# Mutations in an antibody Fv against a RelE/StbE family toxin

The target is an addiction module toxin of the RelE/StbE family, from the Terrabacteria group.

Target sequence: MHKLRINPMATEDLIEIRDYIMKELENPTAAVNVVRKIIESYEQLKEFPMLGVDLSTKVNVQTDFRYLVSGSYIVFYQADNESVSIYRILYARRDYLKILFPNEVDID

Starting Fv, numbered sequentially along each chain: VH: QVQLVQSGAEVKKPGSSVKVSCKASGYTFTSHSLSWVRQAPGQGLEWIGGIITVIGEANYNAKFQGRVTITVDKSTTTAYMELSSLRSEDTAVYFCARMGPYIDYDGMDVWGQGTTVTVSS VL: DIQMTQSPSSLSASVGDRVTITCKASQSIGRFLAWYQQKPGKAPKFLIYAASNLESGVPDRFSGSGSGTDFTLTISSLQPEDFATYFCQQSVFEPLTFGQGTKLEIK

The two are predicted to dock like this:
């Protein structure tokens, strides 16, 4: 099994998602369920680190990022022979490419 | 002027497939997700699925799982919805719709004109 | 799945009447509810986003209110062009779901 590492920015992303659903949607039960499903989805990467899709096949940027989709959220990660690093967890309709690659222009 | 222009009406036999196109213009295609919605005669609106245009990831209403494929071609700014194993109850008008910007989570702000698909023997 | 339930299913009214249509979500969606108007043979037209904000070009006789699970669309003085079917919709949780529609007819 690979070691699972959570980038501090990904932890902040999860808190933001929980807080949005809890406060803006006024739905604390859904906040718990959505966060749990996201965590369950990337916990699989300990056993199956290549489960996600290679982002470089989808965009015009050289990148090692892979991704999983969990509902309306995308989990971006990197994997090597020993570990899986969860980098960001972002809303699918957000401009996540600018978040991931802030120095790139017209990358799609 | 933002437009979604859909392909023309289709008449299909049961068991066949239909592929409807949706050509987007007047905006940056990859800045918005797209959804597909259908309406059977005299019925309400039913969400079929959507697609994240920039990475081509589709998501589907479970009711259509296994029968529907949604794709995009970024070079032609065109989305496609293909529905297979057609039955008479798939007779409907099929719409594509642009999802609102990130802060407008709750709206389909631009709609295609609709594509009538008739499934009959 | 979030079920969206509209009331009434149909309504007869006269020009100049005030009409109210309600929509109930099976779970809280905050204020993030959309309203659409659809005339026969046409695509739906976006009216209201985030429960109460009018889309550009929508007359101010339309108003929306609500948050959580209970929402209302009001037309303050009905005009001839307002006879249509109205749908509420949530897009916060997948699958996206619409209310069953409210047909507003001339009396």
């Amino acid at each position: 099994m690979h070691k699972l590492r959570i980038n501090p920015m990904a932890t902040e992303d999860l808190i933001e998602i929980r807080d949005y659903i809890m406060k803006e949607l006024e739905n604390p039960t859904a906040a718990v369920n959505v966060v749990r499903k996201i965590i369950e989805s990337y916990e699989q990467l300990k056993e199956f680190p290549m489960l996600g899709v290679d982002l470089s096949t989808k965009v015009n940027v050289q990148t090692d990022f892979r991704y999983l989709v969990s509902g309306s959220y995308i989990v971006f990660y990197q994997a090597d022979n020993e570990s899986v690093s969860i980098y960001r967890i972002l809303y699918a309709r957000r401009d996540y490419l600018k978040i991931l690659f802030p120095n790139e222009v017209d990358i799609d | 002027q933002v437009q979604l222009v859909q392909s023309g009406a289709e008449v299909k036999k049961p068991g066949s497939s239909v592929k409807v196109s949706c050509k987007a213009s007047g905006y940056t295609f990859t800045s918005h997700s797209l959804s597909w919605v259908r309406q059977a005669p005299g019925q309400g609106l039913e969400w079929i699925g959507g697609i994240i245009t920039v990475i081509g990831e589709a998501n589907y209403n479970a009711k259509f799982q296994g029968r529907v494929t949604i794709t995009v071609d970024k070079s032609t700014t065109t989305a496609y919805m293909e529905l297979s194993s057609l039955r008479s109850e798939d007779t409907a008008v099929y719409f594509c719709a642009r999802m609102g910007p990130y802060i407008d989570y709750d709206g389909m702000d631009v709609w295609g004109q609709g594509t009538t698909v008739t499934v009959s023997s | 799945d979030i079920q969206m339930t509209q009331s009434p299913s149909s309504l007869s009214a006269s020009v100049g009447d005030r009409v109210t249509i309600t929509c109930k979500a099976s779970q809280s969606i905050g204020r993030f509810l959309a309203w659409y108007q659809q005339k026969p043979g046409k695509a739906p037209k976006f009216l209201i986003y985030a429960a109460s904000n009018l889309e550009s070009g929508v007359p101010d006789r339309f108003s929306g209110s609500g948050s959580g699970t209970d929402f209302t669309l009001t037309i303050s003085s009905l005009q001839p062009e307002d006879f249509a079917t109205y749908f509420c919709q949530q897009s916060v949780f997948e699958p996206l779901t619409f209310g069953q529609g409210t047909k507003l007819e001339i009396k």

All structures and outcomes here are computed predictions, and none has been confirmed by experiment.

## Step 1: heavy I103P

Heavy I103, in CDR-H3, has no steady contact with the target. With proline in its place, predicted binding is stronger, and the mutation enters the baseline. Heavy P103 and Y102 now both rest against target Y20, while heavy I55 loses touch with target Y96. Proline restricts the backbone and may hold the loop in a favorable shape.

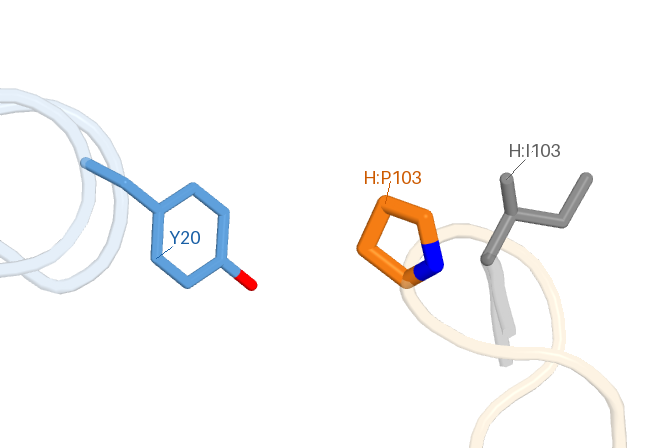
Heavy I103P near target Y20, with the old side chain in gray, the new one in orange and the target in blue. Dashes in these pictures mark polar contacts in a single prediction; the text goes by what most predictions agree on, which may be fewer bonds.

## Step 2: light F93Y

Light F93, in CDR-L3, lies against target I21, L25 and A30. Changing it to tyrosine makes the modelled interaction much weaker, so phenylalanine stays. The mutant cannot be placed reliably on the target, but this nonpolar patch may offer the added hydroxyl neither room nor a partner.

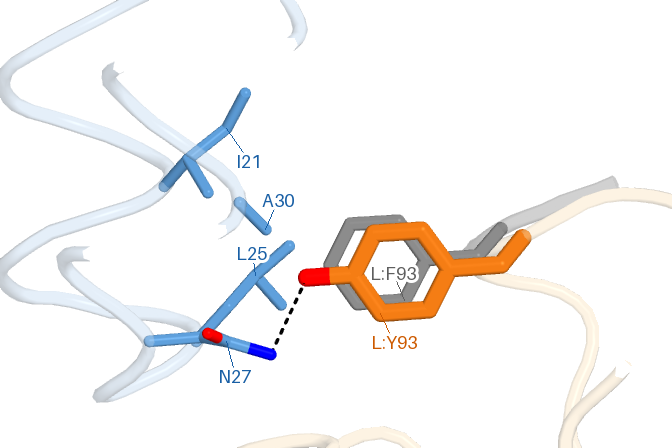
Light F93Y with target I21, L25, N27 and A30.

## Step 3: heavy I52L

Heavy I52, in CDR-H2, contacts target A92 and Y96. Leucine is expected to help and is carried forward. It keeps only the A92 contact. Target Y96 regains heavy I55 and loses heavy V54, and heavy Y102 leaves target Y20. These exchanges do not clearly explain the gain, though moving the side chain's branch point may let the loop settle better.

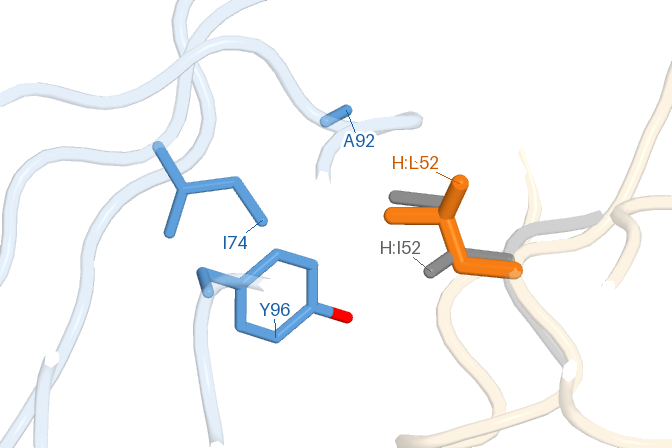
Heavy I52L with target I74, A92 and Y96.

## Step 4: light S28V

Light S28, in CDR-L1, sits against target E26 and hydrogen-bonds to the backbone of L25 and E26, while its own backbone bonds to target N27. Predicted binding is far weaker with valine, and the baseline stands. No dependable structure emerges, but the loss of the serine hydroxyl is a plausible cause.

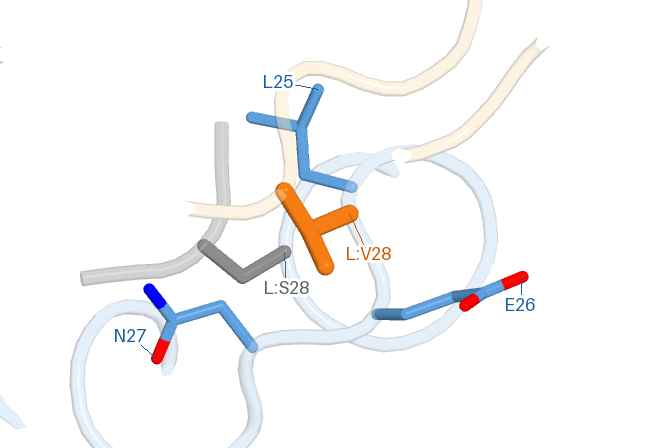
Light S28V with target L25, E26 and N27.

## Step 5: heavy I55L and light S91Y/E94I

Heavy I55, in CDR-H2, contacts target K58, Y67 and Y96. In CDR-L3, the backbone of light S91 hydrogen-bonds to target R93, and light E94 grazes target G71 and S72. Together, the three mutations are expected to hurt badly, and the set is dropped.

Heavy L55 keeps both tyrosines but loses K58, while light Y91 only brushes R93 and light I94 only brushes S72. Heavy T30 also loses its hydrogen bond to target D108, and heavy Y102 comes away from R93. No single mutation can be assigned the blame.

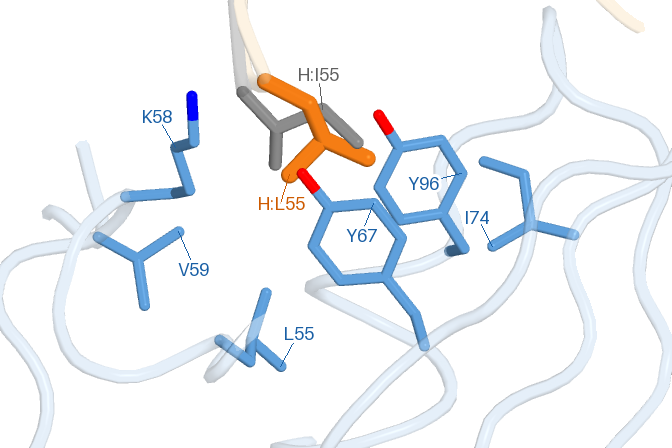
Heavy I55L with target L55, K58, Y67 and Y96.

## Step 6: heavy I55T

Heavy I55, still against target K58, Y67 and Y96, now changes alone to threonine. The modelled interaction gets much weaker, and isoleucine is retained. The mutant's placement is uncertain, but a smaller, more polar side chain probably fills the space beside the two aromatic rings poorly.

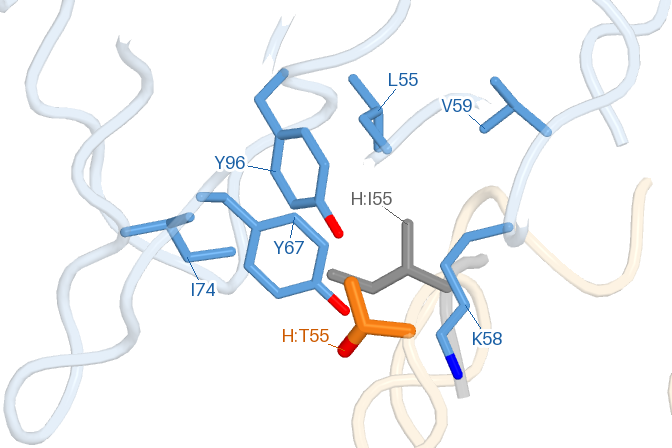
Heavy I55T with target L55, K58, Y67 and Y96.

## Step 7: heavy Y102I

In the baseline, heavy Y102 of CDR-H3 lies across target Y91, R93 and R94. Isoleucine makes predicted binding weaker and is not kept. It has only a marginal contact with R93, and its branched, nonpolar side chain may be a poor match for this arginine-rich surface.

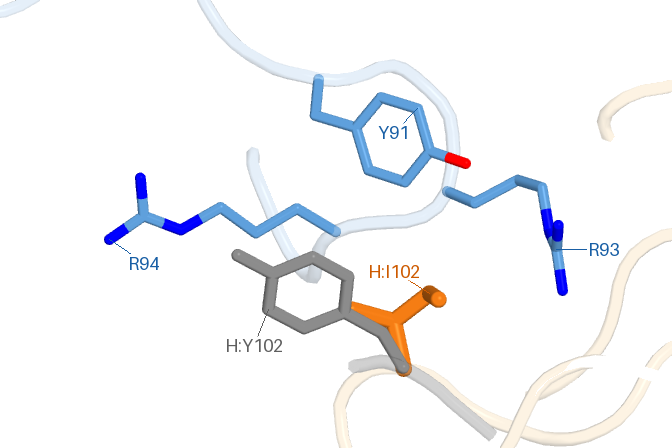
Heavy Y102I with target Y91, R93 and R94.

## Step 8: heavy L52H/M99V and light S91T

Heavy L52 touches target A92. Heavy M99, in CDR-H3, leans on target R93, which also bonds to the backbone of light S91. With all three mutations, predicted binding is much weaker, leaving the baseline as it is.

Each new residue preserves the old contact. Heavy framework residue K74 even gains a hydrogen bond to the backbone of target D108, and light F32 reaches target Y20. However, the salt bridge between heavy D106 and target R93 disappears. That loss may matter most, though it cannot be traced to one mutation.

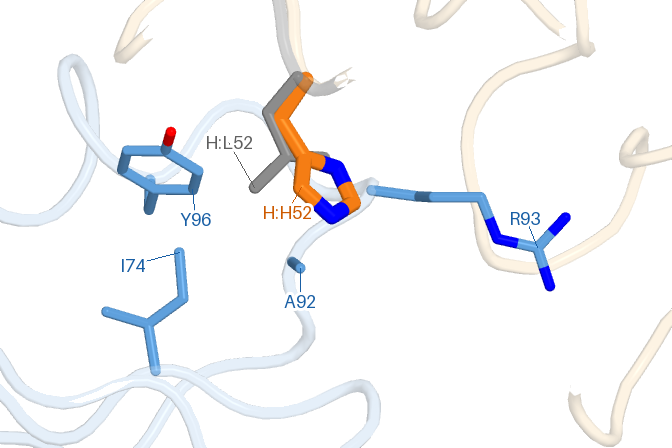
Heavy L52H with target I74, A92, R93 and Y96.

## Step 9: light S28L

Leucine replaces light S28, the serine bonded to the backbone of target L25 and E26. The mutation is expected to hurt considerably and is discarded. Leucine lies against target E26 and N27 and keeps the backbone bond to N27, but the bonds to L25 and E26 are gone. Elsewhere, heavy P103 gains target Y20 and heavy Y102 loses target R94. Taken with valine, this suggests that nonpolar contact cannot substitute for a small hydrogen-bonding side chain here.

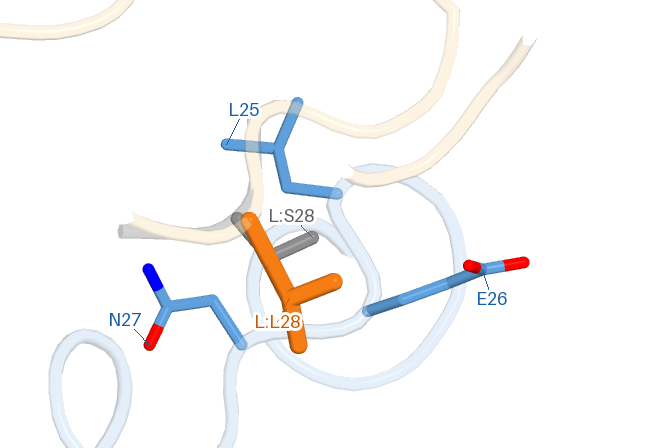
Light S28L with target L25, E26 and N27.

## Step 10: heavy I55V and light Q27N/I29M

Heavy I55 contacts target K58, Y67 and Y96. In CDR-L1, light Q27 hydrogen-bonds to target N27, and light I29 just reaches target L25. The combination leaves the modelled interaction far weaker and is not adopted. Shorter side chains at heavy 55 and light 27 might fall short of their partners, but without a trustworthy structure the cause remains open.

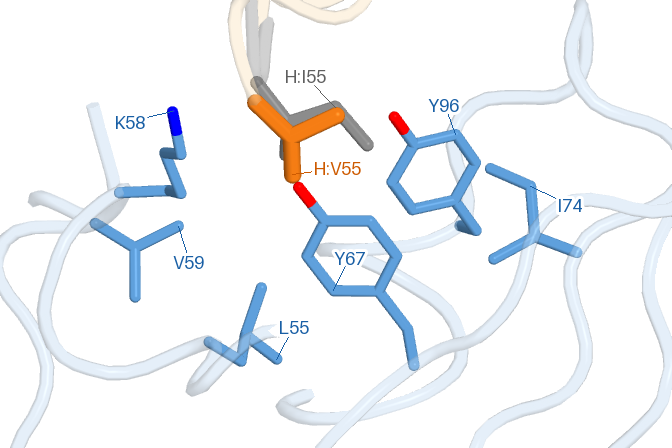
Heavy I55V with target L55, K58, Y67 and Y96.

## Step 11: heavy V54L/I55L and light F32V

In CDR-H2, heavy V54 touches target L97, and heavy I55 touches target K58, Y67 and Y96. Light F32, in CDR-L1, rests on target E24 and L25. Predicted binding is stronger with the three mutations, and all join the baseline.

Heavy L54 reaches target Y96 and D108 as well as L97. Heavy L55 keeps the isoleucine's contacts and adds a hydrogen bond from its backbone to K58, whereas light V32 only skims target Y20 and L25. Fuller packing by CDR-H2 is a plausible explanation, but no mutation is tested alone. Heavy I55L also appears in the much weaker design of step 5, so the accompanying mutations evidently matter.

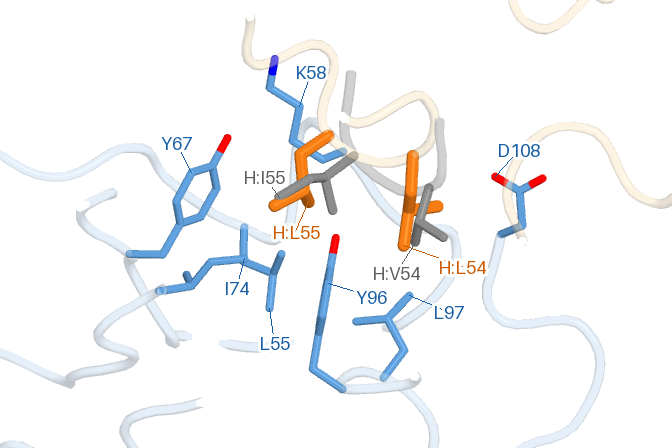
Heavy V54L/I55L with target K58, Y67, Y96, L97 and D108.

## Step 12: light S91R

Light S91, whose backbone bonds to target R93, becomes arginine. The modelled interaction gets weaker, so serine remains. The new positive charge sits close to R93, which loses its salt bridge to heavy D106 and trades its contact with heavy M99 for one with heavy S33. Heavy Y102 also loses target R94. Repulsion between the arginines probably disturbs this network.

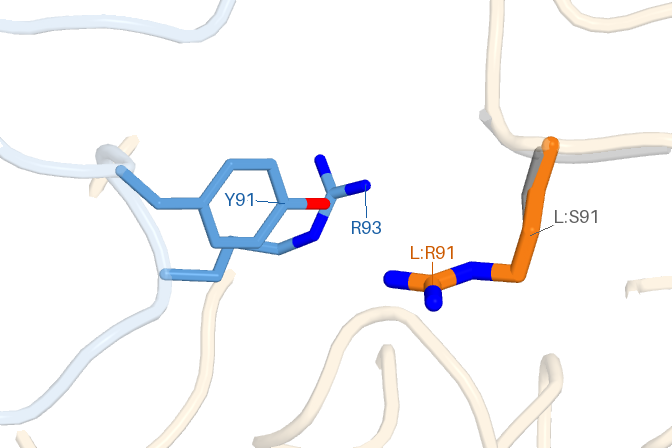
Light S91R with target Y91 and R93.

## Step 13: heavy L52N/L55T and light S91T

Heavy L52 contacts target A92, heavy L55 engages target K58, Y67 and Y96, and light S91 bonds through its backbone to target R93. These three mutations are expected to hurt greatly, and none is kept.

Heavy N52 forms hydrogen bonds to Y96 and the backbone of A92, and light T91 preserves the bond to R93. Heavy T55, however, retains only Y96. The new polar bonds apparently fail to make up for lost nonpolar contact. This agrees with step 6, although the other two mutations may contribute to the decline.

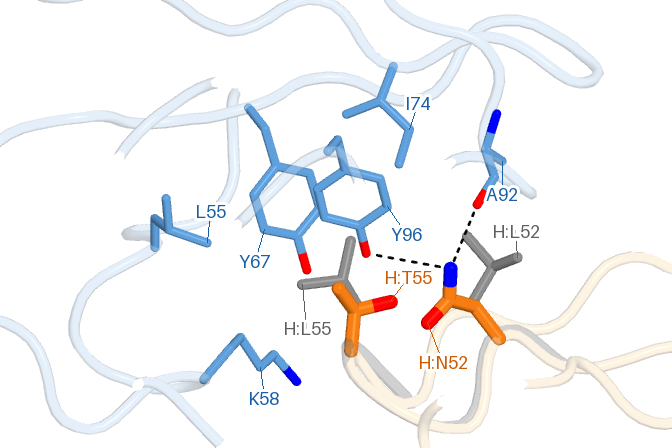
Heavy L52N/L55T with target K58, Y67, A92 and Y96.

## Step 14: heavy Y102D

Aspartate replaces heavy Y102, whose ring meets target Y91, R93 and R94. Predicted binding is essentially unchanged, and the baseline keeps tyrosine. Heavy D102 makes only slight contact with R93, while heavy P103 picks up Y91. Isoleucine loses the same contacts and fares worse, so a negative charge near the arginines, or the new proline contact, may compensate.

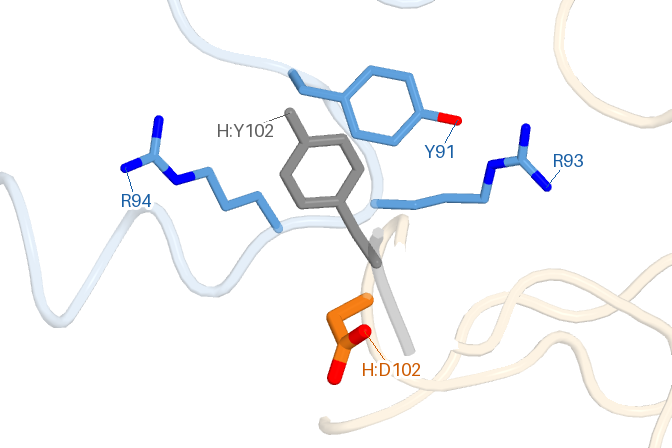
Heavy Y102D with target Y91, R93 and R94.

## Step 15: light E94R

Light E94 has only glancing contact with target G71 and S72. On reversing its charge with arginine, the modelled interaction gets much weaker, and glutamate stays. Light R94 gains a hydrogen bond to the backbone of G71, so direct contacts do not explain the result. Longer-range electrostatics may be responsible, which would be compatible with step 5, where this glutamate is also removed.

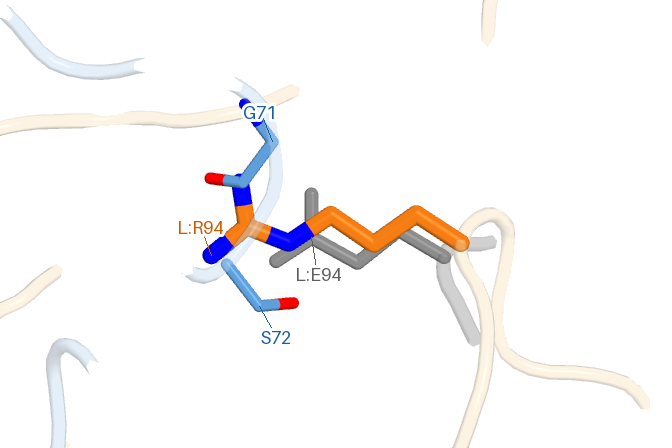
Light E94R with target G71 and S72.

## Final design: heavy I52L/V54L/I55L/I103P and light F32V

The best design is the baseline reached in step 11, which also carries the mutations of steps 1 and 3. Its predicted binding is far stronger than that of the starting Fv, and its interface is modelled with confidence.

Final sequence: VH: QVQLVQSGAEVKKPGSSVKVSCKASGYTFTSHSLSWVRQAPGQGLEWIGGILTLLGEANYNAKFQGRVTITVDKSTTTAYMELSSLRSEDTAVYFCARMGPYPDYDGMDVWGQGTTVTVSS VL: DIQMTQSPSSLSASVGDRVTITCKASQSIGRVLAWYQQKPGKAPKFLIYAASNLESGVPDRFSGSGSGTDFTLTISSLQPEDFATYFCQQSVFEPLTFGQGTKLEIK

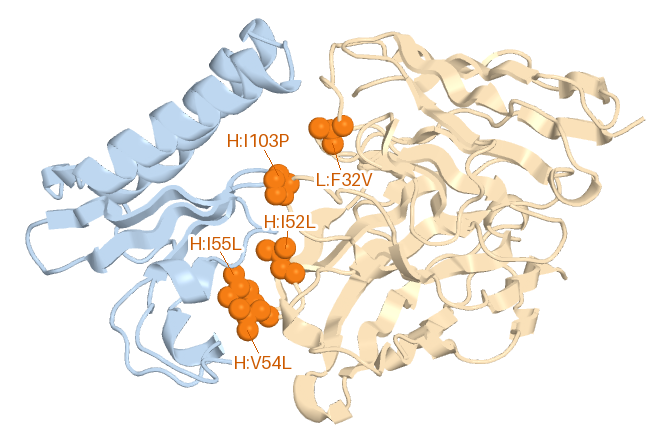
The whole final complex, with the target in pale blue, the binder in pale orange and side chains that differ from the start as orange spheres.

## What the predictions favor

In CDR-H2, the predictions favor sizeable aliphatic side chains. Leucines at heavy 52, 54 and 55 cover target K58, Y67, A92, Y96 and L97, while every design with a smaller residue at 55 or a polar one at 52 fares much worse, mostly in combination with other mutations. Heavy T30, E57 and K74 add hydrogen bonds around this patch but are untested.

Target R93 is held by heavy M99, Y102 and D106 and the backbone of light S91. The models favor keeping the D106 salt bridge, with tyrosine or aspartate over isoleucine at heavy 102 and proline at heavy 103. Arginine is best avoided at light 91 and 94, where serine and glutamate do better.

Around target L25, the predictions favor serine at light 28, to bond to the target backbone, and phenylalanine at light 93, to cover the nonpolar patch. Aliphatic replacements for the first, or even one hydroxyl added to the second, are expected to hurt severely.